Biochemist: The target is a bacterial HPt domain-containing protein: MTTPIPVVIDQDLEDIVPGYLENRQKDIKDLNKALEEGDFQTASVLGHRMKGSGAGYGFDEITEIGKTIELAAKASDSSAIAEGVSRLVDYLERVEISYE

The starting nanobody, numbered sequentially, is: QVQLVESGGGSVQAGGSLRLSCAASGRSVSDFDMAWFRQAPGKERENVAVIFSDGGSTYYAESVKGRFTISRDNAKNTVYLQMNSLKPEDTAVYYCAAYGYEYEGGIPTGFKPYWGQGTQVTVSS

Folding the sequences together gives this model.
């Protein structure tokens, strides 16, 4: 049984958060493609973007995952990138958002 | 702070095109995730498109994918929504919004939206 991850987000962000999270699903697809192709430059860019955006929307974990993926990509460490992608998949499946 | 002014709305027949503009002043659009929303009478406001500050990744609502394109011109400090193949269902007030950090004394204090006043788009059959 997976345990929900509660996240409380400013209600002023409610309108945009679903679109933000949908783009993270696209990032998962793009990261998996980058891994298949050995495209560490793309993985580094995607990690950097997640690192730069997560905390603003209230997703500190997305920022940490992005940092991990960016560092792994710069080290050409595909196993660490794959672990970061798994963390992102798991987080997005488990996050439960409430707005205050 | 940032002020947003939408323009380019109007009436058009189904199948037509319109281009909305969102001119910003006070701060650069490049500092924000810029979004278009729309609200039809009696309906909830919905996110139509976003262009993120991260180098221009985008989001589109499923109902507008392939028909609408969001873009940003940093030199003009303006965000656009190109709307093609318009349908009567696209009739709404369209709002521009900017999502970004608020600062007090140079210190980030929150991440919040700034809204424009809206521009009417009417698509007739």
């Amino acid at each position: 049984m997976t345990t929900p991850i509660p996240v409380v987000i400013d209600q002023d962000l409610e309108d945009i958060v679903p679109g933000y999270l949908e783009n993270r699903q696209k990032d998962i697809k793009d990261l998996n493609k980058a891994l298949e192709e050995g495209d560490f430059q793309t993985a580094s860019v995607l990690g950097h973007r997640m690192k730069g955006s997560g905390a603003g929307y209230g997703f500190d974990e997305i920022t940490e995952i992005g940092k991990t993926i960016e560092l792994a990509a710069k080290a050409s460490d595909s196993s660490a990138i794959a672990e970061g992608v798994s963390r992102l998949v798991d987080y997005l499946e488990r996050v439960e958002i409430s707005y205050e | 702070q940032v002020q947003l002014v939408e323009s380019g709305g109007g009436s058009v027949q189904a199948g037509g095109s319109l281009r909305l503009s969102c001119a910003a002043s006070g701060r650069s659009v490049s500092d924000f995730d810029m979004a278009w929303f729309r609200q039809a009478p009696g309906k909830e406001r919905e996110n139509v498109a976003v262009i993120f500050s991260d180098g221009g990744s985008t989001y589109y609502a499923e109902s507008v994918k392939g028909r609408f394109t969001i873009s940003r011109d940093n030199a003009k400090n303006t965000v656009y929504l190109q709307m093609n193949s318009l349908k009567p269902e696209d009739t709404a007030v369209y709002y521009c919004a900017a999502y970004g950090y608020e600062y007090e004394g140079g210190i980030p204090t929150g991440f919040k939206p700034y809204w424009g006043q809206g521009t009417q788009v009417t698509v007739s059959s």

How does it sit?

Structural biologist: On a helical surface. Binder V50, F52, Y99 and F111 cover a hydrophobic patch formed by target L13, I16, Y20 and Y57, while binder R45 and K65 pair with target D15 and E22. All structures and effects here come from prediction, so real binding may differ.

Biochemist: The first variant has G56→D, Y99→F, Y101→F and T109→K. Y99 touches target L13 and I16, and Y101 hydrogen-bonds to the backbone of target G56.

Structural biologist: Predicted affinity is lower. F99 keeps its contacts, and D56 and K109 find no steady partner. F101 loses the hydrogen bond, but no single cause is isolated.

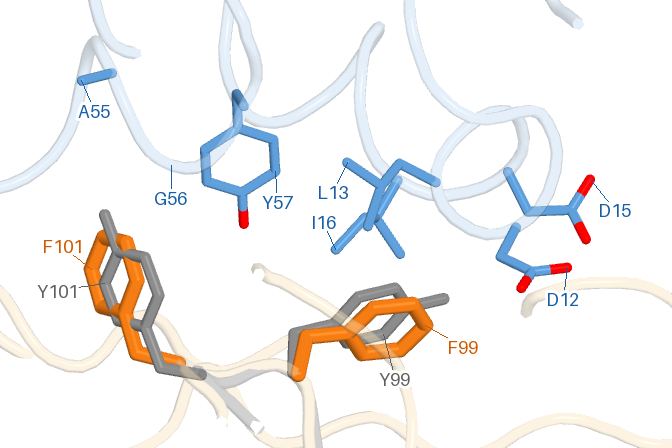
Y99→F and Y101→F near target L13, I16 and G56, with old side chains gray, new ones orange and target residues blue. In every panel, a dashed line is a polar contact in that particular model; only those that persist from model to model count as bonds in the text.

Biochemist: What about Y99→F, E102→S, K112→Y and P113→R? P113 rests against target D12, while E102 and K112 are unengaged.

Structural biologist: Predicted affinity decreases sharply. R113 pairs with target D10, but binder R45 loses target D15 and F99 leaves target L13. The new salt bridge may displace better contacts.

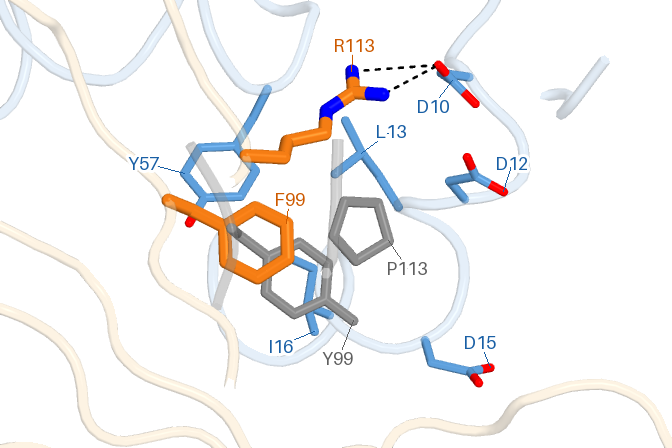
Y99→F and P113→R near target D10, D12 and L13.

Biochemist: And Y99→L, Y101→F, P108→Y and P113→R, where P108 has no steady contact?

Structural biologist: That is predicted to be very damaging. Y108 reaches target G56, but L99 misses target L13. R113 takes target D15 from binder R45, suggesting the arginines compete.

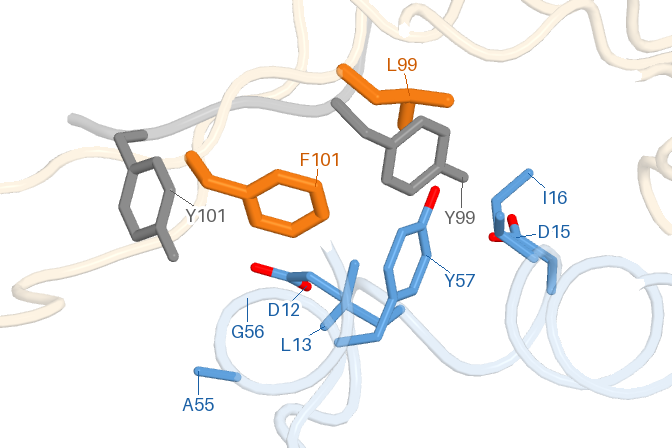
Y99→L and Y101→F near target L13, I16 and G56.

Biochemist: F52 lies against target Y20. How do F52→W, E102→D, T109→V and P113→Y fare?

Structural biologist: Predicted affinity is much lower. W52 adds target G19, N23 and a hydrogen bond to Y57, and Y113 spreads onto target L13 and I16. Binder F111 loses L13, so the added bulk may crowd it out.

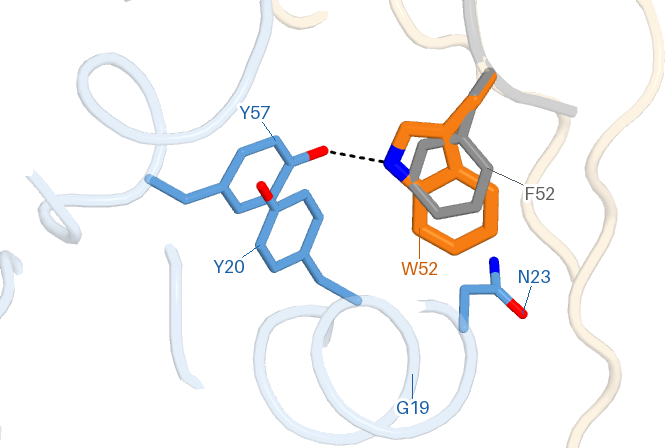
F52→W near target G19, Y20, N23 and Y57.

Biochemist: Take D33→T, V50→M, D54→P and Y99→R. D33 hydrogen-bonds to target Y57, V50 touches target I16, and D54 contacts target R49.

Structural biologist: They are predicted to impair binding severely, and no reliable complex emerges. Putting a charge at 99, against hydrophobic residues, is one plausible cause.

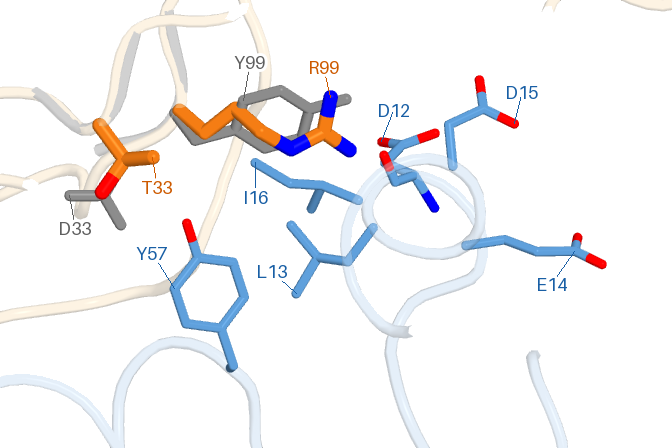
Y99→R and D33→T, overlaid on the template's pose, near target L13, I16 and Y57.

Biochemist: How about V50→I, S57→P, T58→H and Y101→F? S57 grazes target N23 and R49, and T58 has a backbone hydrogen bond with N23.

Structural biologist: Predicted affinity increases, and this becomes the template. I50 reaches target G19 as well as I16, while P57 and H58 make backbone hydrogen bonds with target N23 and K26. F101 stays on target G56 without a hydroxyl. Isoleucine probably fills space better, and proline may steady CDR2.

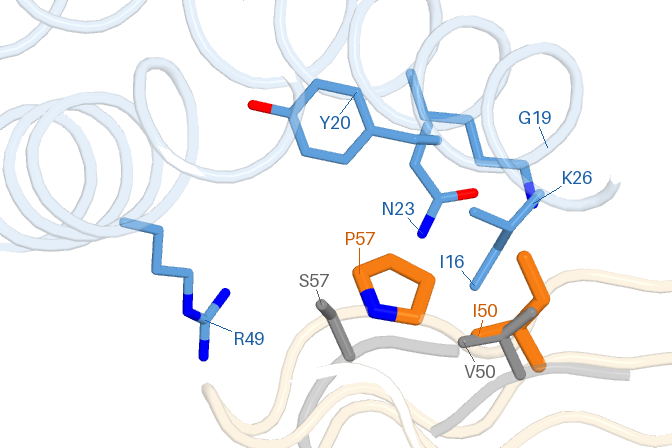
V50→I and S57→P near target I16, G19 and N23.

Biochemist: From there, I50→F, D54→V, Y99→F and F101→Y? Y99 now also touches target Y57.

Structural biologist: Predicted affinity falls steeply, and the placement is uncertain. A ring at 50 may be too large, though the other mutations could contribute.

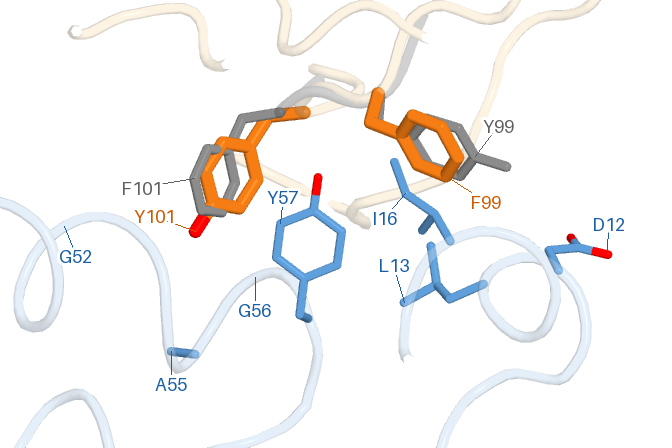
Y99→F and F101→Y, overlaid on the template's pose, near target I16, G56 and Y57.

Biochemist: What does I50→V do alone, at the contact with target I16 and G19?

Structural biologist: Predicted affinity is far lower. Valine keeps only I16, and binder H58 and Y59 lose target K26 and E22. One extra carbon apparently helps seat the neighbouring CDR2 residues.

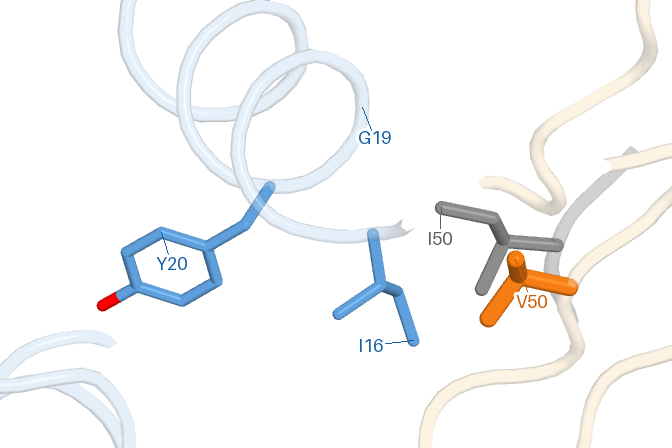
I50→V near target I16, G19 and Y20.

Biochemist: Consider M34→I, G56→D, P57→S and F101→Y. M34 makes no steady contact, and binder G56 only brushes target R49.

Structural biologist: The set is predicted to be tolerated, with little change, so the template stays. Binder D54 and D56 form salt bridges with target R49, and S57 hydrogen-bonds to it. Backbone bonds at binder 54, 57 and 58 disappear, perhaps cancelling the gain.

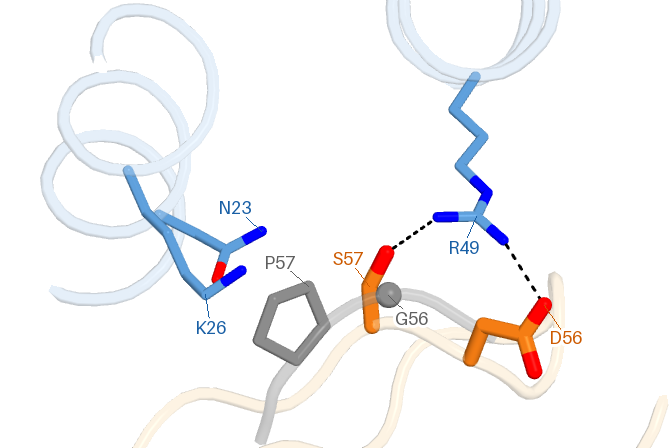
P57→S and G56→D near target N23, K26 and R49.

Biochemist: And D54→Q alone? The aspartate lies against target R49, with a backbone hydrogen bond.

Structural biologist: It is predicted to improve binding and is carried forward as the template. Glutamine keeps both interactions, though binder G55 loses its bond to R49. The contacts don't explain the gain, but a negative charge seems unnecessary here.

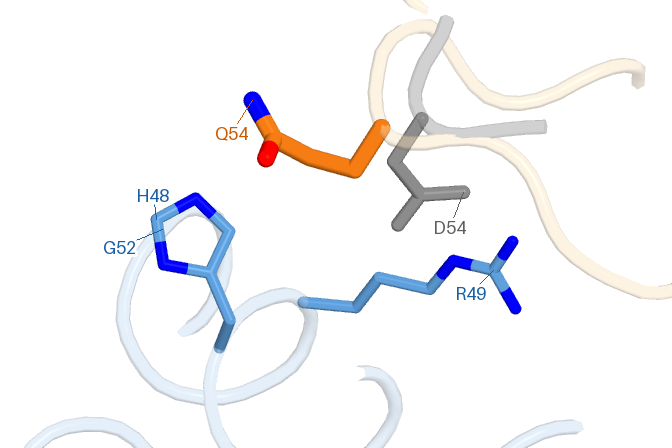
D54→Q near target H48, R49 and G52.

Biochemist: What of Y59→W, Y99→N, F101→Y and F111→L? Y59 covers target G19 and E22, and F111 covers target L13, G56 and Y57.

Structural biologist: Predicted affinity drops greatly, with no dependable binding mode. Losing the rings at 99 and 111 probably leaves the hydrophobic patch poorly covered.

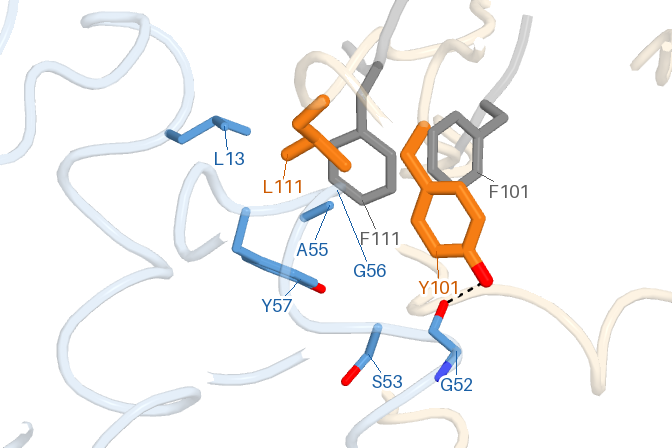
F111→L and F101→Y near target L13, G56 and Y57.

Biochemist: I50→L puts an isomer against target I16 and G19. What happens?

Structural biologist: It is predicted to be highly damaging. Leucine misses G19, binder H58 loses target K26, and binder Y99 loses target Y57. Where the side chain branches seems to matter as much as its volume.

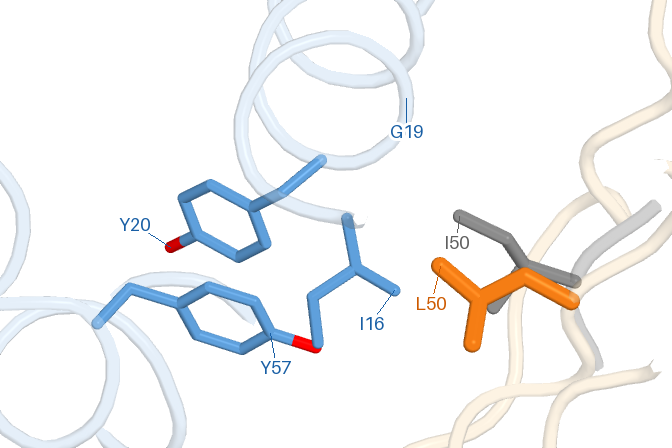
I50→L near target I16, G19 and Y20.

Biochemist: And P57→V, Y59→S, Y99→N and F111→S? P57 currently contacts target N23 and K26.

Structural biologist: Predicted affinity is much lower, and the complex is ill defined. Small polar side chains presumably cannot bury the surface that the aromatic rings did.

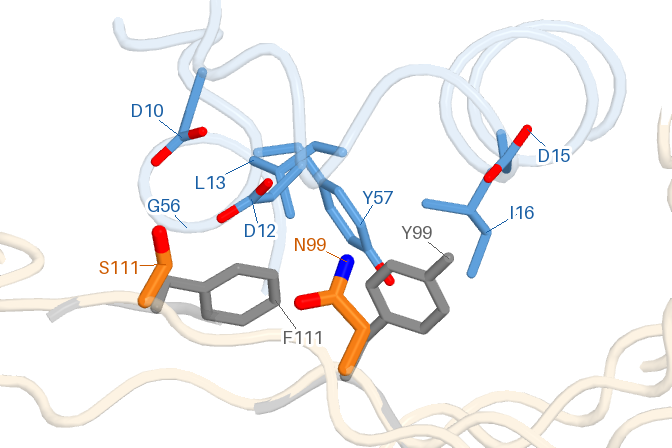
Y99→N and F111→S, overlaid on the template's pose, near target L13, I16 and Y57.

Biochemist: How does I50→Y fare at the contact with target I16 and G19?

Structural biologist: Alone, it is predicted to impair binding severely, leaving no trustworthy placement. The space beside the target helix is probably too tight for a ring.

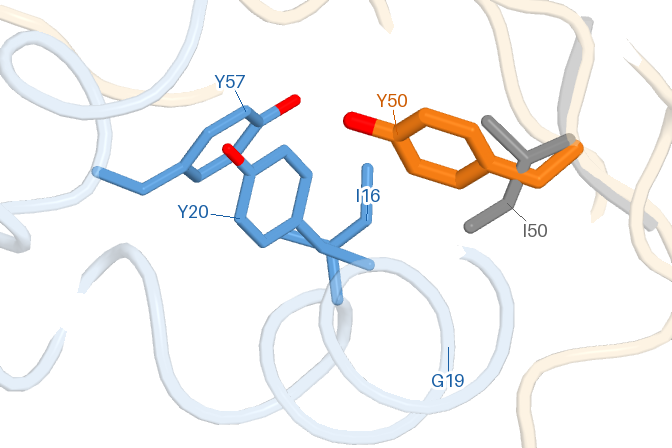
I50→Y, overlaid on the template's pose, near target I16, G19 and Y20.

Biochemist: Take Q54→E, G56→D, P57→S and Y99→F, covering the contacts with target R49, N23, K26 and the hydrophobic patch.

Structural biologist: Predicted affinity decreases. Neither acid forms a salt bridge with R49, and S57 bonds to N23. Backbone bonds at binder 54 and 58 are lost, and F99 misses target Y57; any of these could contribute.

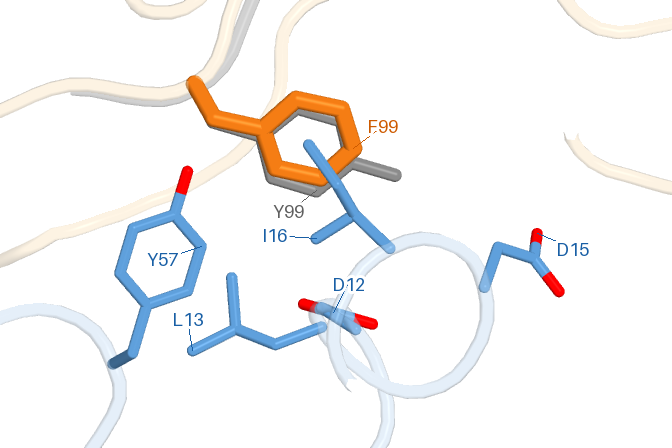
Y99→F near target L13, I16 and Y57.

Biochemist: What about S53→A, Q54→D, G56→D and P113→R, where binder S53 has no steady partner?

Structural biologist: Predicted affinity is far lower. D56 pairs with target R24 but approaches the like-charged D27, and R113 pairs with target D12. Binder F37, I50 and F52 lose target I16, G19 and N23 respectively, so charge pairing may come at the expense of close fit.

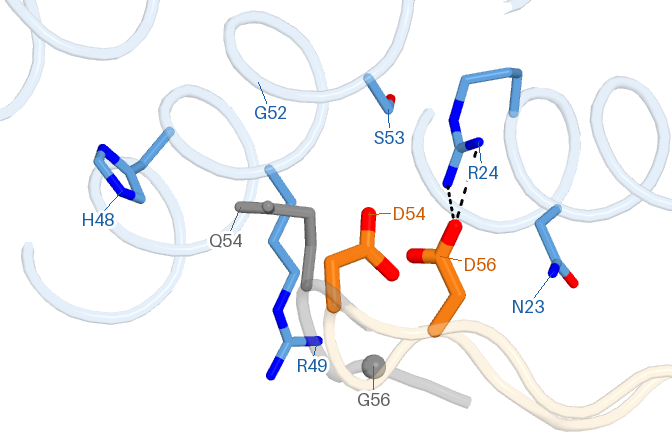
Q54→D and G56→D near target N23, R24 and R49.

Biochemist: And I50→L, G56→R, Y99→V and F101→H? F101 rests on target G56.

Structural biologist: The combination is predicted to be very damaging, and its position is unresolved. I50→L is already costly alone, and R56 could repel target R49.

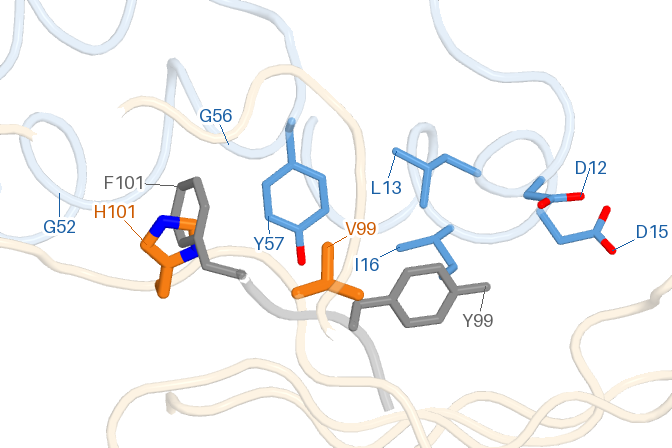
Y99→V and F101→H near target L13, I16 and G56.

Biochemist: How do F52→M, G56→A, P57→I and F111→Y fare? F52 now touches target N23 as well as Y20.

Structural biologist: Predicted affinity decreases greatly, with no convincing complex. Removing the ring at 52 or burying a hydroxyl at 111 could be responsible, but neither is isolated.

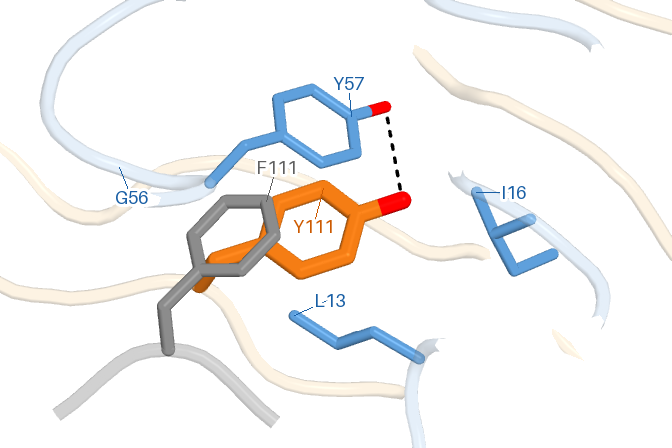
F111→Y near target L13, G56 and Y57.

Biochemist: Which design comes out best overall?

Structural biologist: The template carrying V50→I, D54→Q, S57→P, T58→H and Y101→F. Its predicted affinity is far higher than at the start, and its interface is confidently modelled.

Its sequence is: QVQLVESGGGSVQAGGSLRLSCAASGRSVSDFDMAWFRQAPGKERENVAIIFSQGGPHYYAESVKGRFTISRDNAKNTVYLQMNSLKPEDTAVYYCAAYGFEYEGGIPTGFKPYWGQGTQVTVSS

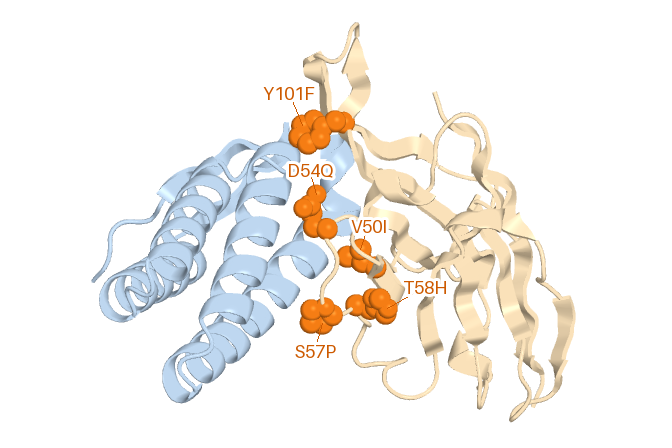
The final complex, with the target pale blue, the binder pale orange and changed side chains as orange spheres.

Biochemist: So what does this target want from a binder?

Structural biologist: The predictions favor a closely fitted hydrophobic centre. The clearest preference is isoleucine at 50, against target I16 and G19, over valine, leucine or tyrosine. They also favor glutamine over aspartate at 54, beside target R49.

Other positions change only in combination, so the evidence is weaker. The best design has aromatic rings at 52, 59, 99, 101 and 111, covering target L13, I16, G19, Y20, G56 and Y57. Around them, binder P57 and H58 make backbone bonds with target N23 and K26, D33 bonds to target Y57, R45 pairs with target D15, and P113 rests on target D12.

The predictions argue against small or polar replacements for those rings, against arginine or tyrosine at 113, and against new salt bridges that disturb the central packing.